The binder covers a mostly helical surface on an ACT domain-containing protein from Ruegeria. The target's C-terminal helix and its short tail form the core of this patch, joined by parts of an N-terminal helix and a helix from the middle of the chain. The binder is a nanobody (VHH) of 119 residues.

Target sequence: MNDPVFETKAMIAGMRPAIQPGEFAFVIWPKDKVWPKGTRASIVEAEGLSLVVPIDAAPSDALAMRCITLQVHSSLEGVGLMAAVSDTLAKSGIPANVIAGYHHDHVFVPTHQAQSALDLLMTLQQSAME

Starting nanobody: QVQLQESGGGLVQAGGSLRLSCAASGFTSSIKIMGWYRQAPGKEREFVAAIKRSGSTDYADSVKGRFTISRDNAKNTVYLQMNSLKPEDTAVYYCAAFSITEDSVDLYWGQGTQVTVSS

Numbering runs sequentially along each chain and follows no antibody scheme. At the start, binder residues Ile33, Tyr37, Phe47 and Phe98 lie along the target's C-terminal helix, while CDR3 also reaches the other helices. Binding verdicts here come from assessing predicted interfaces, so structures and outcomes alike are computed, not measured. Each variant is built on the best design so far, the incumbent, and compared with it.

## Variant 1: K32R

Relative to the starting design, K32R is predicted to favor complex formation. In CDR1, lysine rests against target Ser127 and Glu130, near the like charge of target Lys9. Arginine stays on Ser127 and near Lys9 but no longer packs against Glu130. Its guanidinium group offers more hydrogen-bond donors, though no new contact explains the gain. K32R is carried forward.

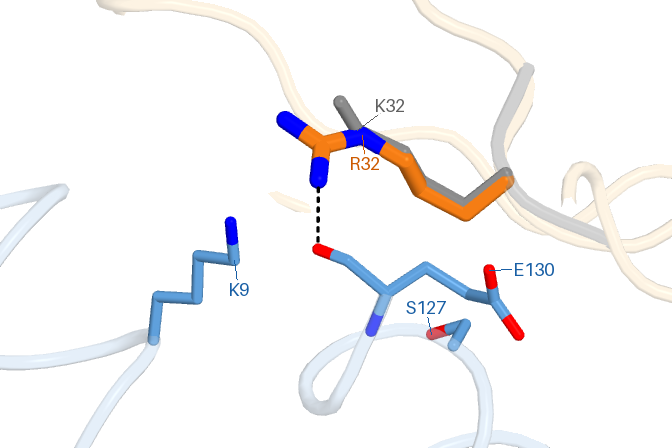
K32R with target Lys9, Ser127 and Glu130, showing the old side chain in gray, the new one in orange and target residues in blue. Each close-up shows one of several predicted models, with close polar atoms joined by dashes; the description keeps to bonds found in a majority of the models.

## Variant 2: D106E

With D106E, predicted binding gets worse. Either acid at this CDR3 position forms a salt bridge with target Lys91 and sits near the like charge of target Asp87. The unchanged contacts leave the loss unexplained, although the longer, more flexible glutamate may cost more to hold in place. The binder keeps Asp106.

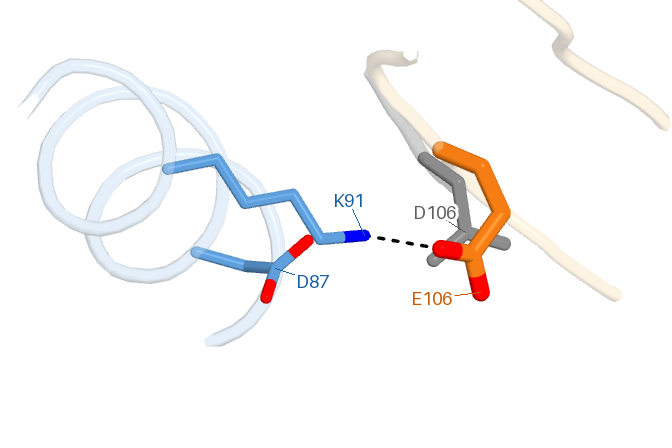
D106E with target Asp87 and Lys91.

## Variant 3: T101I

T101I weakens the modelled association compared with the incumbent. This CDR3 threonine only grazes target Val5, and isoleucine finds no lasting partner. Nearby, binder Ile100 comes off target Lys9 and binder Val105 off target Ile12, which suggests that the loop shifts. Binder Glu44 also trades packing on target His112 for a hydrogen bond to the backbone of target Ser116. Thr101 stays.

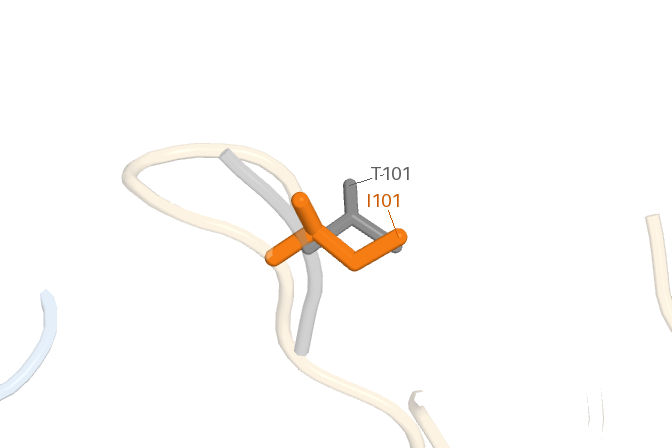
T101I, with no target residue near enough to draw.

## Variant 4: R53K

The R53K binder is a comparable hit to the incumbent in the prediction. Arginine in CDR2 just brushes target Glu130, while lysine keeps the positive charge but makes no consistent contact. So marginal an interaction probably contributes little, and the mutation is not kept.

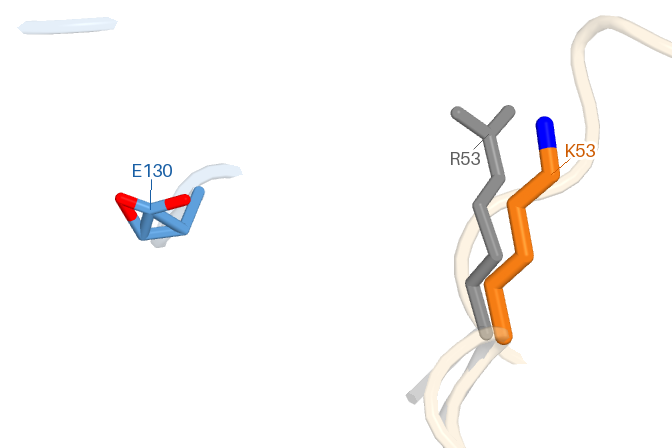
R53K with target Glu130.

## Variant 5: D58N

Modelling D58N suggests essentially unchanged binding. Neither aspartate nor its neutral counterpart asparagine engages the target steadily from this CDR2 position, so removing the charge alone appears to matter little. The incumbent stands.

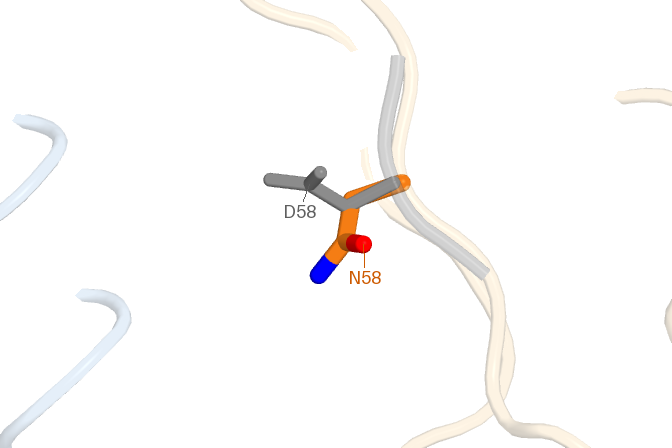
D58N, with no target residue within drawing range.

## Variant 6: R32N

The binder with R32N is expected to bind less avidly than the incumbent. Asparagine still packs on target Ser127, adds a hydrogen bond to its backbone and removes the like charge near target Lys9. Elsewhere, binder Glu44 gains hydrogen bonds to target Ser116 but leaves His112, and binder Val105 loses target Ile12. The lost packing, or arginine's longer reach, may outweigh the new bonds. Arg32 remains.

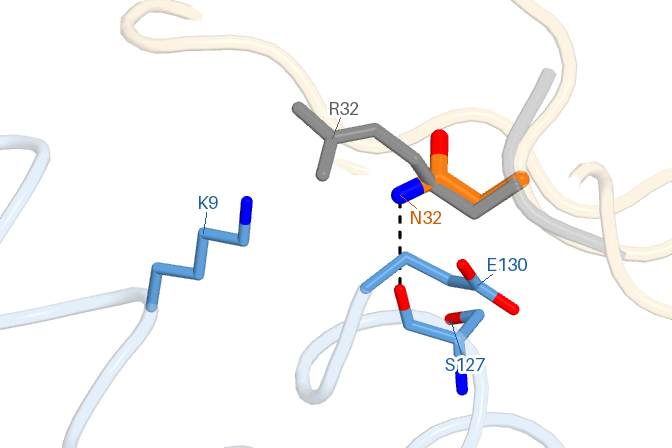
R32N with target Lys9, Ser127 and Glu130.

## Variant 7: V105M

Relative to the incumbent, V105M is predicted to strongly disfavor complex formation. This CDR3 valine nestles against target Ile12 and Ala84. With methionine the binder cannot be placed reliably, so there are no new contacts to interpret. A plausible reading is that this nonpolar spot fits a compact side chain and lacks room for a longer one. Val105 is retained.

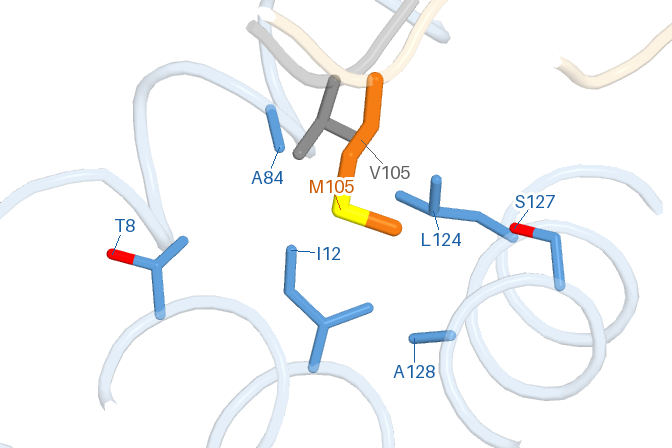
V105M with target Thr8, Ile12, Ala84, Leu124, Ser127 and Ala128.

## Variant 8: I100L

When it comes to I100L, computed binding gets worse. Isoleucine in CDR3 leans on target Lys9 and Ala128. Leucine keeps both and also touches Ser127, but binder Val105 loses target Ala84. Moving the side chain's branch point may nudge the loop at the expense of packing further along it. The mutation is dropped.

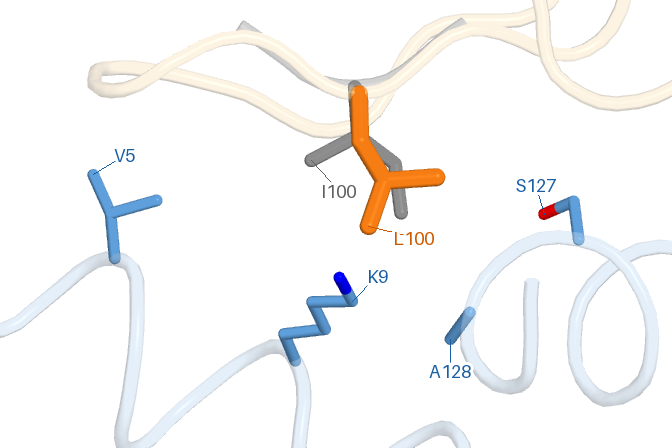
I100L with target Val5, Lys9, Ser127 and Ala128.

## Variant 9: T57A

T57A does not appreciably alter the modelled association. Neither threonine nor alanine at this CDR2 position holds a contact with the target, so the hydroxyl and methyl groups that are removed seem dispensable to the interface. The incumbent keeps Thr57.

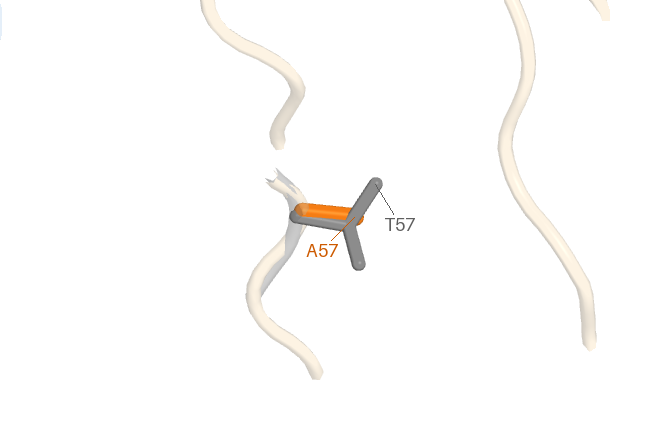
T57A, with no target residue close enough to show.

## Variant 10: D103W

The D103W binder is a weaker predicted hit than the incumbent. Aspartate in CDR3 only skims target Val5, and tryptophan, for all its size, does no more. The swap probably leaves a large ring exposed where a well-solvated acid used to sit. Asp103 stays.

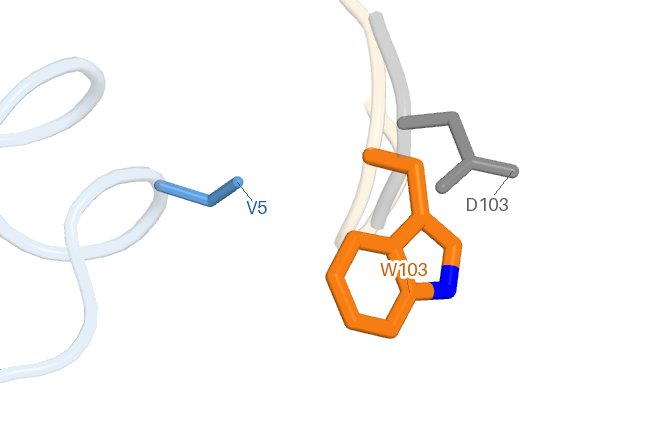
D103W with target Val5.

## Variant 11: D58Y

Modelling D58Y suggests far better binding. Where aspartate has no stable partner, tyrosine reaches from CDR2 to target Gln126, packing against it and hydrogen-bonding to it. Binder Ile33 gives up its own packing on Gln126, while hydrogen bonds appear from binder Arg32 to the backbone of target Ser127 and from the backbone of binder Phe47 to target Asp119.

Since asparagine here makes no clear difference, the gain likely comes from tyrosine's reach, ring and hydroxyl more than from losing the charge. D58Y joins K32R in the incumbent.

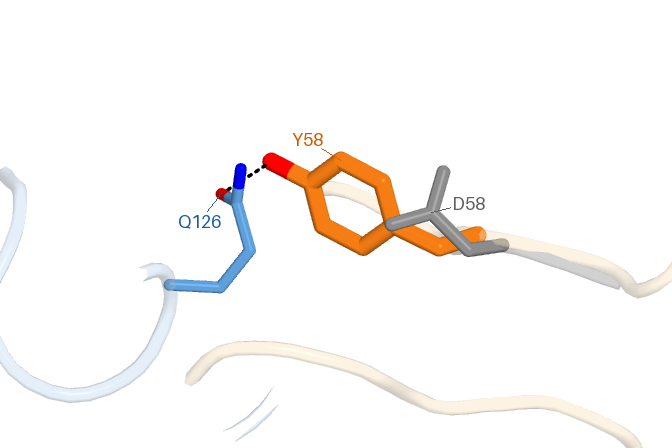
D58Y with target Gln126.

## Variant 12: K52L

The binder with K52L is expected to bind far less avidly than the incumbent. This CDR2 lysine lies against target Gln126 and hydrogen-bonds to both its side chain and its backbone. The leucine variant yields no trustworthy arrangement of the complex. Leucine is shorter and its side chain cannot donate hydrogen bonds, which may account for the loss. Lys52 is kept.

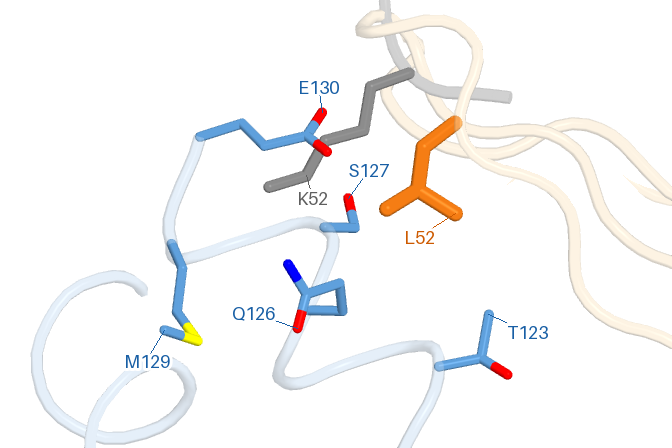
K52L with target Thr123, Gln126, Ser127, Met129 and Glu130.

## Variant 13: L107W

Against the incumbent, L107W is predicted to disfavor complex formation by a wide margin. Leucine, late in CDR3, sits on target Thr88 and Lys91. With tryptophan, the binder's position is too uncertain to assign contacts. The rigid indole may simply be too bulky for the space beside this helix. Leu107 remains.

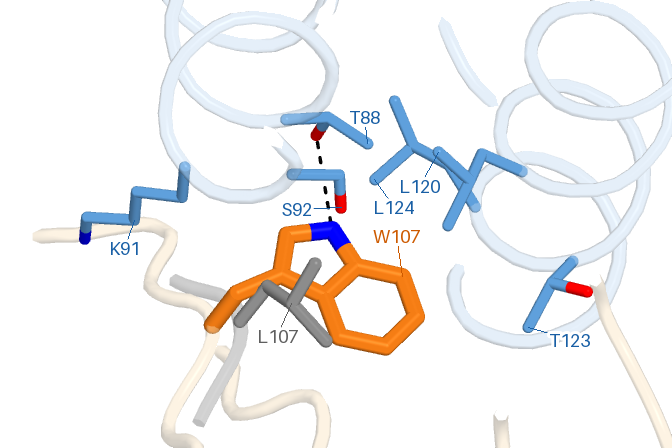
L107W with target Thr88, Lys91, Ser92, Leu120, Thr123 and Leu124.

## Variant 14: I100E

With I100E, predicted binding gets better. Isoleucine's packing on target Lys9 and Ala128 gives way to a salt bridge with Lys9. Binder Arg32 gains a hydrogen bond to the backbone of target Met129, and binder Ile33 returns to target Gln126. Within CDR3, Val105 leaves target Ile12 and Ala84 and meets Ser127, while Asp106 loses its salt bridge to target Lys91.

Taken with the leucine result, this suggests that pairing with the charge of Lys9 is worth more than nonpolar contact here, perhaps especially with the positive binder Arg32 near that lysine. I100E is carried forward.

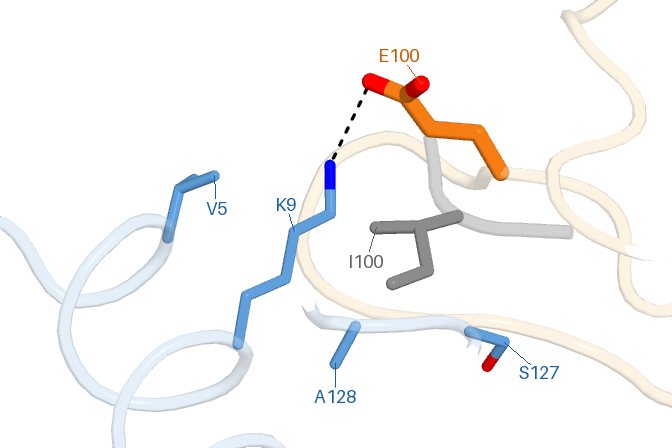
I100E with target Val5, Lys9, Ser127 and Ala128.

## Variant 15: D103I

D103I weakens the computed association relative to the incumbent. The CDR3 aspartate now lightly touches target Thr8 and Lys9. Isoleucine instead packs on target Val5, and the backbone of binder Thr101 gains a hydrogen bond to Lys9. However, binder Val105 leaves target Ser127, and binder Glu44 loses its packing on target His112 and its hydrogen bond to Gln113. As tryptophan also fares worse, this peripheral position seems to prefer an acid to a hydrophobic residue. Asp103 is retained.

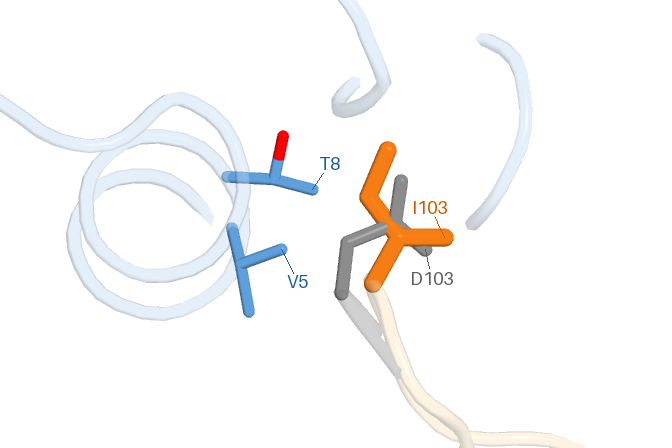
D103I with target Val5 and Thr8.

## The resulting design

The best design is K32R/D58Y/I100E. It is predicted to bind far better than the starting nanobody, and its interface is modelled with confidence.

Final nanobody: QVQLQESGGGLVQAGGSLRLSCAASGFTSSIRIMGWYRQAPGKEREFVAAIKRSGSTYYADSVKGRFTISRDNAKNTVYLQMNSLKPEDTAVYYCAAFSETEDSVDLYWGQGTQVTVSS

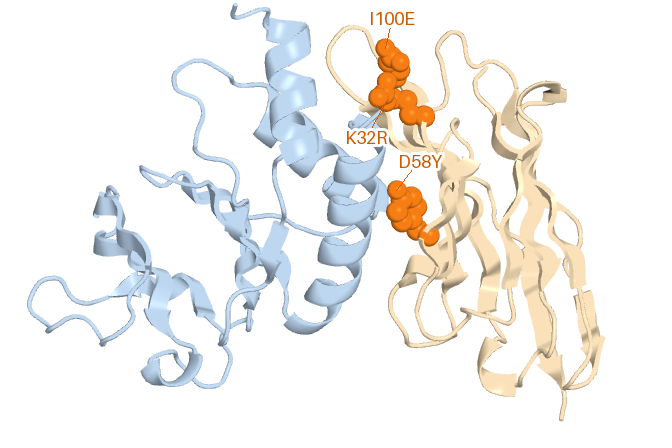
The whole final complex, with the target in pale blue, the binder in pale orange and the side chains that differ from the start as orange spheres.

## What this target wants from a binder

The predictions favor a largely aromatic binder face along the target's C-terminal helix. Binder Ile33, Tyr37, Phe47, Phe98 and Trp109 cover the stretch from target Asp119 to Ser127, although no variant tests them directly.

Around that face, the models favor long side chains with polar ends. Binder Lys52 and Tyr58 both pack against and hydrogen-bond to target Gln126, and binder Glu100 pairs with target Lys9. In the final complex, binder Arg32 bonds to the backbone of target Ser127 and Met129 and forms a salt bridge with Glu130.

Elsewhere in CDR3, the predictions favor modestly sized aliphatic residues, Val105 and Leu107, and short polar ones, Thr101, Asp103 and Asp106. They argue against hydrophobic replacements at binder positions 101 and 103 and a longer acid at 106. The changes most to avoid, given their large predicted losses, are extra bulk at 105 or 107 and a nonpolar side chain at 52.